Designing a minibinder against NanR

The target was the transcriptional regulator NanR from Comamonadaceae.

Target sequence: MSDKESIESLEEHSLTDLIQREIEGMLVRGELVAGSRINEKRLAENLKVSRAPVREVTRALEQIGLVEIIRNRGVFVRNVNLKDVVAIFDIRMALARLAATEAARRMTAVSAKALGGLLERMDAASSAEEYLPLNLEFHRQIFLLSDNPRLAQLEISLSKELRLYRLRGLRSGNSMNTSKEEHREILAALIDHNPELAGRLFEQHILAGRDRFLSTVDRQEPPPPKRRGRPRKNPA

Starting binder sequence: MKLLSLEEQRKRLRELGEELKEVRKSGDPEKIRKFYRKAYEFIFRIDVDDPDSRPIVEQLDIYINMLVR

This is the structural model for those sequences.
């Protein structure tokens, strides 16, 4: 079932979400690369929005390290620092361990049905595009079940930092099959009301996700020297 | 996976309730684990959005909570 509500529920399709999706699309299509300038005025014109929500999005992206705002020069896409990615996953592993530990203590019949349903949908998924939202929802449900909103807030923040890598990390078909088995083991431990095992399994699942991401990066062709955008550069 | 009729749901719930008494008295961790598995397998055969099933789902959670420490 889609999360799309009636036409009166515009909060789920905020202007900032639209703008962020367009920037993500440009990165996927190669229209933006590391070192590219983001032309906020042109982006606002193309999306038919004012410049204020565009600046709001680029400021949020700067806070998580995806862009750099240089006074009098503009907004630029930063290179990915693999040390930062590893550090983010290390934190996420600890958060996941705590979340599943507490979720196992709070497991209910309805929660088990919801998680089991997500597993069935993940089993049926045939592409990374179908799989990724289900995977994120499975994680989100465990964090919600932990009944610790501070913990959930931290995971949301870290997930925003990693969003641009997730599609790339799941392009390998092997990644989805291994991940499905890991989810089954986590749910089994949650259903057993076994906090220590559920915590370890969810932590290991995050670790496996890091390793899958890093192996994907390692197999890519050596990156070219600093890219200046596709057909055009954006000098000041 | 075939959904249970309401009459079958009520029968299964009563059977679980009787089993719970024995499981609680024993305190055996393995019997407790098997009870959780039966309870959760039961929920997969219930349409949880059916309002007639709501009291059954609520009672099942009560049974589970009686075993959780």
């Amino acid at each position: 079932m889609s999360d799309k509500e009636s036409i009166e529920s515009l909060e789920e399709h905020s202007l900032t979400d639209l703008i962020q999706r367009e920037i993500e699309g440009m990165l996927v299509r190669g229209e933006l690369v590391a070192g590219s300038r983001i032309n906020e005025k042109r982006l606002a014109e193309n999306l038919k929005v004012s410049r204020a929500p565009v600046r709001e999005v680029t400021r949020a992206l700067e806070q998580i390290g995806l862009v750099e705002i240089i006074r009098n020069r503009g907004v630029f896409v930063r290179n990915v620092n693999l040390k930062d990615v590893v550090a983010i996953f290390d934190i996420r592993m600890a958060l996941a361990r705590l979340a599943a530990t507490e979720a196992a203590r709070r497991m209910t019949a309805v929660s088990a049905k919801a998680l089991g349903g997500l597993l069935e949908r993940m089993d049926a998924a045939s592409s990374a595009e179908e799989y990724l939202p289900l995977n994120l929802e499975f994680h989100r449900q465990i964090f919600l079940l932990s009944d610790n909103p501070r913990l959930a807030q931290l995971e949301i923040s870290l997930s925003k930092e990693l969003r641009l890598y997730r599609l790339r990390g799941l392009r390998s078909g092997n990644s989805m099959n291994t991940s499905k088995e890991e989810h089954r083991e986590i749910l089994a431990a949650l259903i057993d009301h076994n906090p220590e095992l559920a915590g370890r399994l969810f932590e290991q699942h995050i670790l496996a996700g890091r390793d899958r991401f890093l192996s994907t990066v390692d197999r890519q062709e050596p990156p070219p020297p600093k890219r200046r955008g596709r057909p055009r550069k954006n000098p000041a | 996976m075939k959904l249970l009729s309401l009459e079958e749901q009520r029968k299964r719930l009563r059977e679980l309730g009787e089993e719970l008494k024995e499981v609680r008295k024993s305190g055996d961790p393995e019997k407790i684990r098997k009870f959780y598995r039966k309870a959760y397998e039961f929920i997969f055969r219930i349409d949880v959005d059916d309002p007639d099933s709501r009291p059954i789902v609520e009672q099942l959670d009560i049974y589970i909570n009686m075993l959780v420490r």

Every structure and every effect on binding described here came from computational prediction, and none was measured.

The first variant carried D61L. Asp61, in the binder's third helix, had rested against target Thr108 and Ala109 and hydrogen-bonded to the Ala109 backbone. Following D61L, the binder was predicted to bind much less tightly than the parent sequence, and no reliable complex emerged. Ala109 begins a target helix, where exposed backbone amides often welcome a carboxylate, so leucine probably removed a polar anchor.

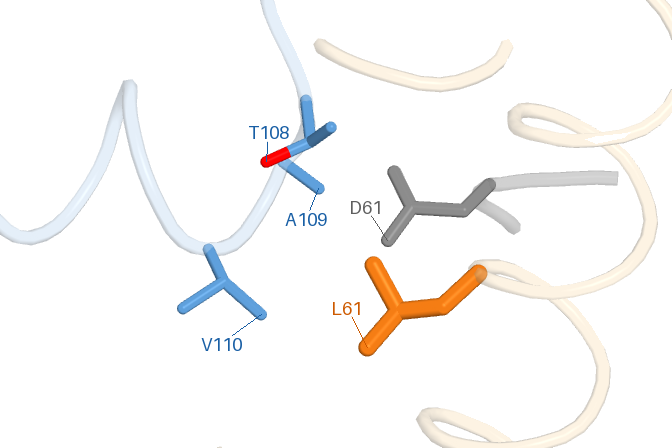
D61L near target Thr108, Ala109 and Val110, with the old side chain gray, the new one orange and target residues blue. These views use one predicted model apiece and draw its polar contacts as dashes; some don't hold up in repeat predictions, and the text doesn't count them.

Y40F changed the binder's second helix, where Tyr40 had touched target Met107, Ala109, Ala112, Ile191 and His193, with a hydrogen bond to His193. In this variant, predicted recognition of the target was poorer than in the parent sequence. Its placement was uncertain, suggesting that the hydroxyl added something to the fit that the ring alone could not.

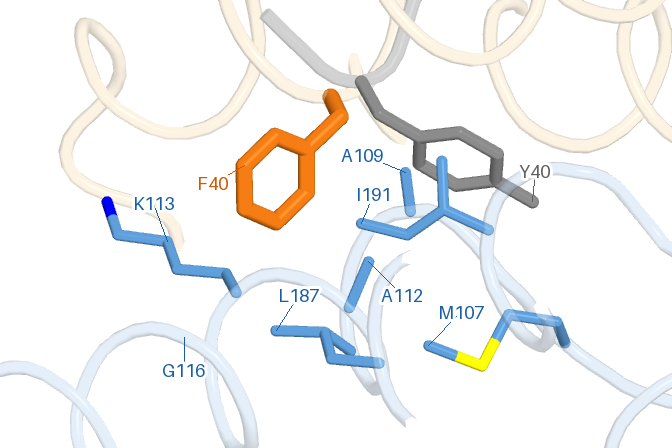
Y40F with nearby target residues, including Met107, Ala112 and Ile191.

Y36E, I43L and F44N came together in the second helix. Tyr36 had contacted target Asp192 and His193, Ile43 target Ala109 and Lys113, and Phe44 target Lys113 and Gly116. Relative to the parent sequence, the combination seemed to strongly disfavor modelled complex formation, and no dependable pose was found. Exchanging aromatic rings for polar groups may have cost packing, but no single mutation could be blamed.

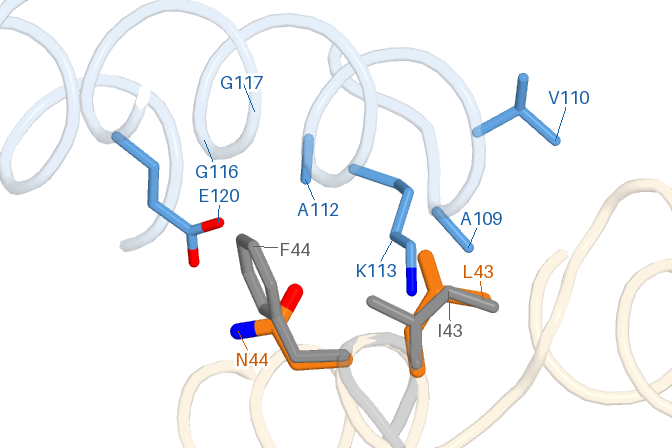
F44N and I43L overlaid on the earlier design's pose, near target Ala109, Lys113 and Gly116.

F44M was tested alone. Besides lying against target Lys113 and Gly116, Phe44 had formed a backbone hydrogen bond with Lys113. Under F44M, predicted binding was better, and this variant became the parent sequence. Met44 kept those contacts, and its flexible nonpolar chain perhaps fitted the helix surface more easily than a rigid ring. Binder Tyr40 lost its hydrogen bond to target His193, so that particular bond appeared dispensable.

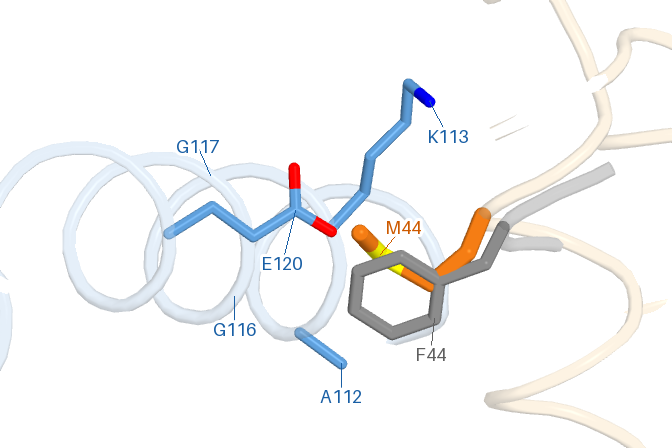
F44M near target Lys113 and Gly116.

I64L altered the third helix, where Ile64 now lay against target Ala109. The predicted interaction with the target suffered, and the mutation was dropped. Leu64 still touched Ala109, so the contacts offered no explanation.

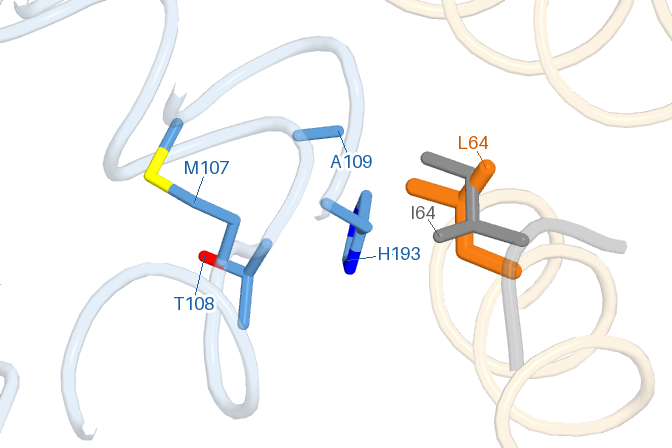
I64L near target Ala109 and His193.

I43F was paired with V68T. Ile43 had packed against target Ala109 and Lys113, and Val68, in the binder's tail, against target His193. Following these mutations, the binder was expected to bind far less tightly and could not be placed reliably. The ring may have fitted poorly at 43, or threonine may have weakened a nonpolar contact.

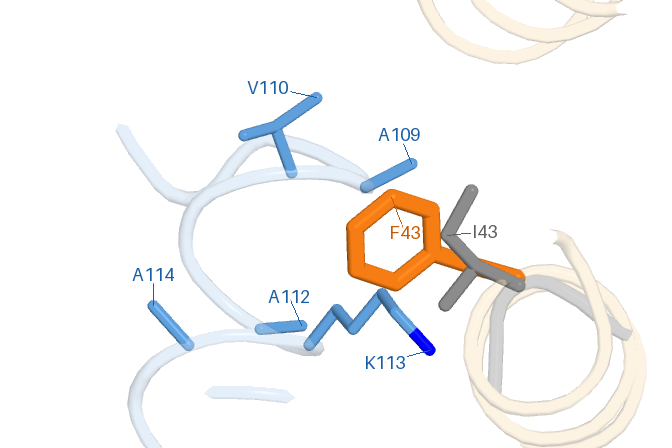
I43F overlaid on the earlier design's pose, near target Ala109 and Lys113.

The next variant combined R33Y, I43N and I64L. Arg33, in the second helix, had touched target Asp192, while both isoleucines had met target Ala109. Predicted recognition was much poorer than in the parent sequence, with no trustworthy pose. I64L had already been unfavorable alone, and losing a positive charge at 33 or a nonpolar group at 43 could have added to the cost.

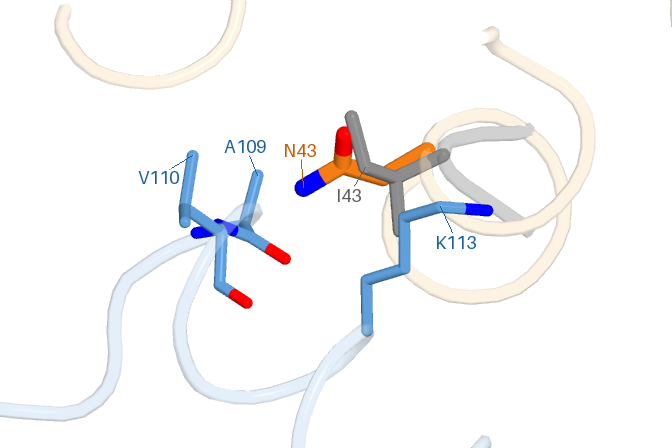
I43N overlaid on the earlier design's pose, near target Ala109, Val110 and Lys113.

R33E, I46P and D61M replaced the arginine beside target Asp192, a loop isoleucine whose backbone hydrogen-bonded to target Lys113, and the aspartate bonded to target Ala109. Relative to the parent sequence, they seemed to strongly disfavor complex formation in the model, which found no settled arrangement. Each was a plausible culprit: glutamate could repel Asp192, proline restricts the backbone, and methionine lacks a carboxylate.

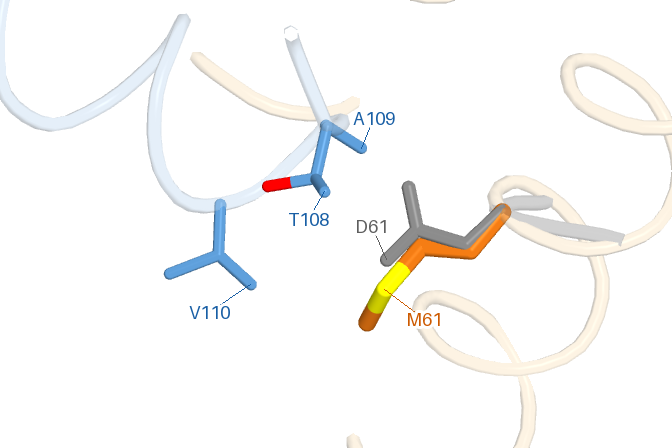
D61M overlaid on the earlier design's pose, near target Thr108, Ala109 and Val110.

Y36F came with I62K. Tyr36 had lain against target Ile191, Asp192 and His193, whereas Ile62, in the third helix, had no consistent target contact. Under this pair, predicted binding was better, and both mutations entered the parent sequence. Phe36 kept the same neighbors, suggesting that the ring sufficed there, and Lys62 still made no lasting contact. The gain could not be assigned to either mutation.

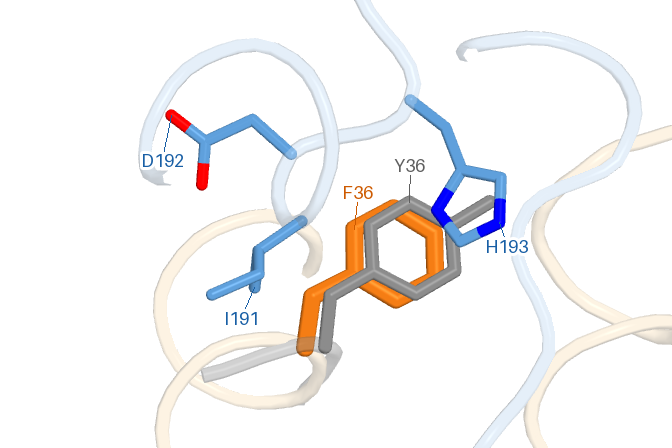
Y36F near target Ile191, Asp192 and His193.

I43W replaced only the isoleucine resting on target Ala109 and Lys113. The predicted interaction suffered badly, and no credible complex formed. Tryptophan was probably too bulky. Since variants containing leucine, phenylalanine or asparagine here had also fared poorly, albeit alongside other mutations, the site may prefer isoleucine's particular shape.

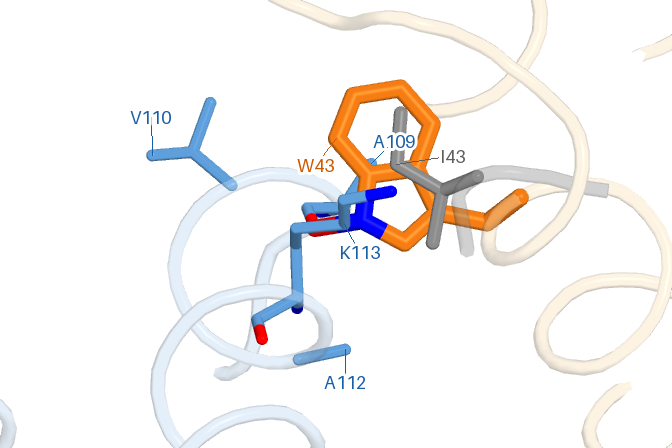
I43W near target Ala109, Val110, Ala112 and Lys113.

R33K, R37I and D61L were then combined. Arg33 had touched target Asp192, Arg37 in the same helix had formed a salt bridge with it, and Asp61 had bonded to the target's Ala109 backbone. Following these mutations, the binder was predicted to bind much less tightly, and its position was unresolved. D61L had been very costly alone, so this result said little about the arginines.

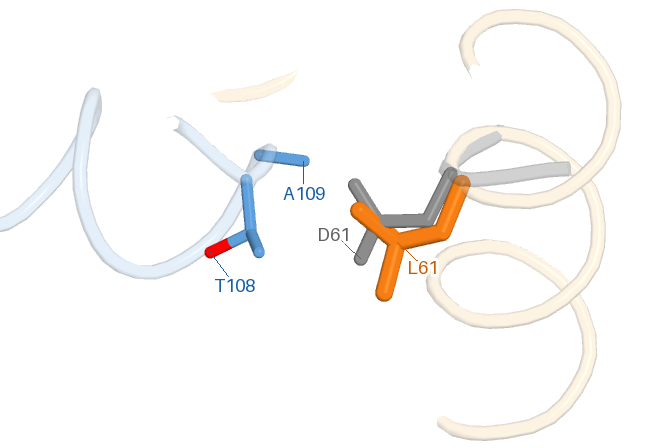
D61L overlaid on the earlier design's pose, near target Thr108 and Ala109.

D61N substituted an amide for the carboxylate beside target Thr108 and Ala109. In this variant, predicted recognition was far poorer than in the parent sequence. Asn61 retained the hydrogen bond to the Ala109 backbone but lost the packing against both residues. A hydrogen bond alone thus seemed insufficient, and the negative charge, missing from every substitute tried, probably mattered.

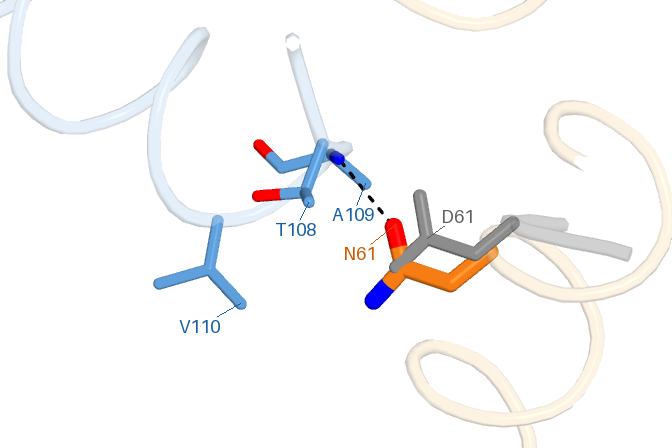
D61N near target Thr108, Ala109 and Val110.

V57I enlarged a third-helix residue that had only grazed target Val110. Relative to the parent sequence, it seemed to favor modelled complex formation, and it was carried forward. Ile57 still only brushed Val110, but binder Ile64 gained contact with target His193. The extra carbon may have helped indirectly by adjusting how the helix sat.

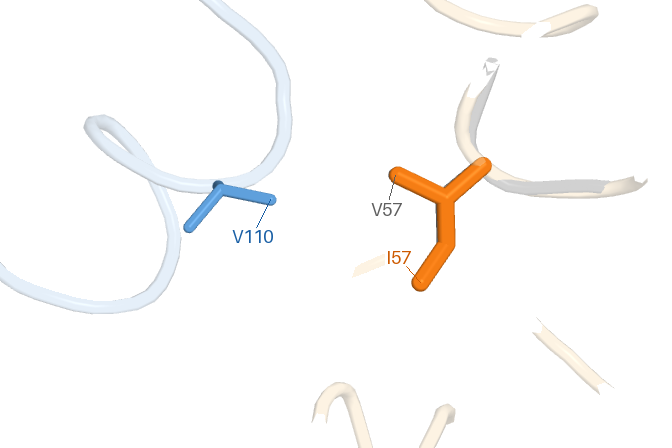
V57I beside target Val110.

L20A, R37H and S53A fell in the first, second and third helices, respectively. Arg37 had formed the salt bridge with target Asp192, while Leu20 and Ser53 had no persistent target contacts. Under these mutations, predicted binding was better, and all were kept. His37 hydrogen-bonded to Asp192 and also packed against target Ala188 and Ile191, while neither alanine engaged the target consistently. This blend of polar and nonpolar contact may have helped, although R37H was never tested alone.

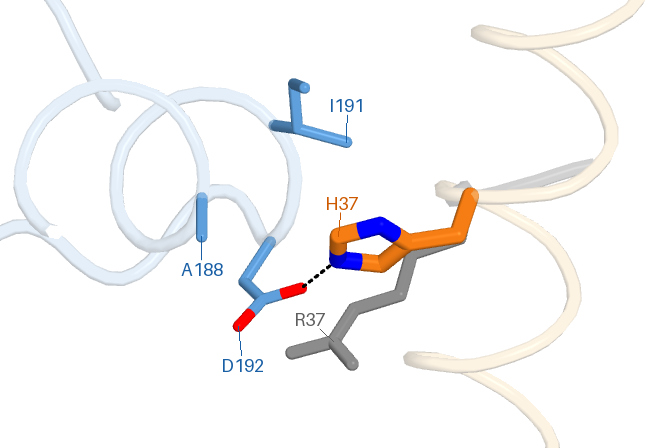
R37H near target Ala188, Ile191 and Asp192.

Y40N shortened the residue that by now lay across target Ala112, Gly116 and Ile191. The predicted interaction suffered greatly. Asn40 reached only Ile191, and other binder contacts disappeared: His37 with target Ile191, Met44 with Gly116, and Ile64 with His193. Binder Ile43 gained a backbone hydrogen bond to target Lys113, which did not compensate. Taken with Y40F, this suggested that the whole tyrosine side chain helped seat the binder.

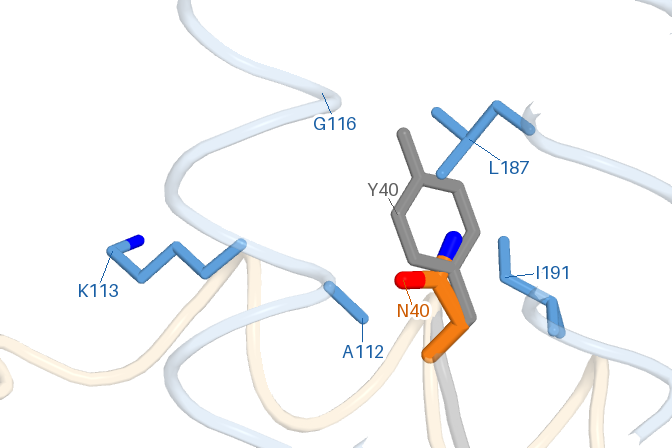
Y40N near target Ala112, Gly116 and Ile191.

L60K changed a third-helix leucine that had packed against target Ala109. Following L60K, the binder was expected to bind far less tightly, and no convincing pose remained. A charged side chain probably suited this small nonpolar contact poorly.

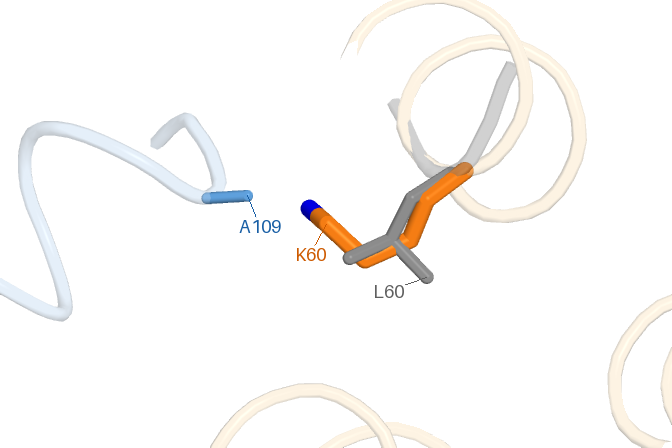
L60K overlaid on the earlier design's pose, beside target Ala109.

The best design overall carried L20A, Y36F, R37H, F44M, S53A, V57I and I62K. It was predicted to bind far better than the starting design, with a confidently modelled interface.

Final binder sequence: MKLLSLEEQRKRLRELGEEAKEVRKSGDPEKIRKFFHKAYEFIMRIDVDDPDARPIIEQLDKYINMLVR

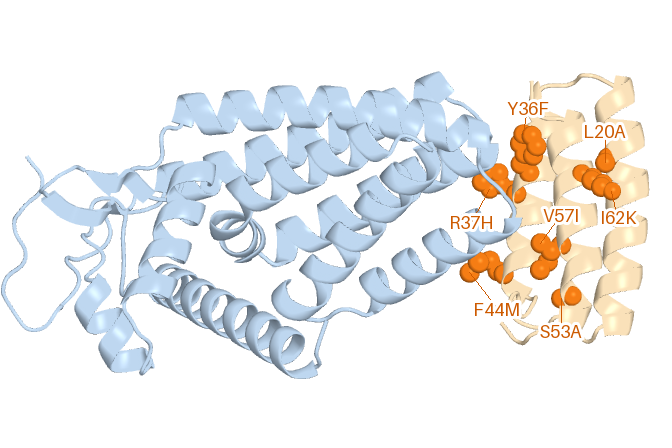
The whole final complex, with the target pale blue, the binder pale orange and side chains differing from the start shown as orange spheres.

The predictions favored a binder that covered two neighboring target patches, Thr108 to Gly116 and Ala188 to His193, with tyrosine at binder position 40 spanning them. On the first patch, they favored aspartate at 61 against the Ala109 backbone and snug nonpolar side chains: isoleucine at 43, methionine at 44, leucine at 60 and isoleucine at the more peripheral 57. The binder backbone at 44 and 46 hydrogen-bonded to Lys113. On the second patch, they favored isoleucine over leucine at 64 and were compatible with an aromatic ring at 36 and histidine or arginine at 37 facing Asp192. Arg33 and Val68 also lay there, though neither was tested alone. The changes to avoid, according to the predictions, were removing the charge at 61, trimming the tyrosine at 40, adding bulk at 43 and placing a positive charge at 60.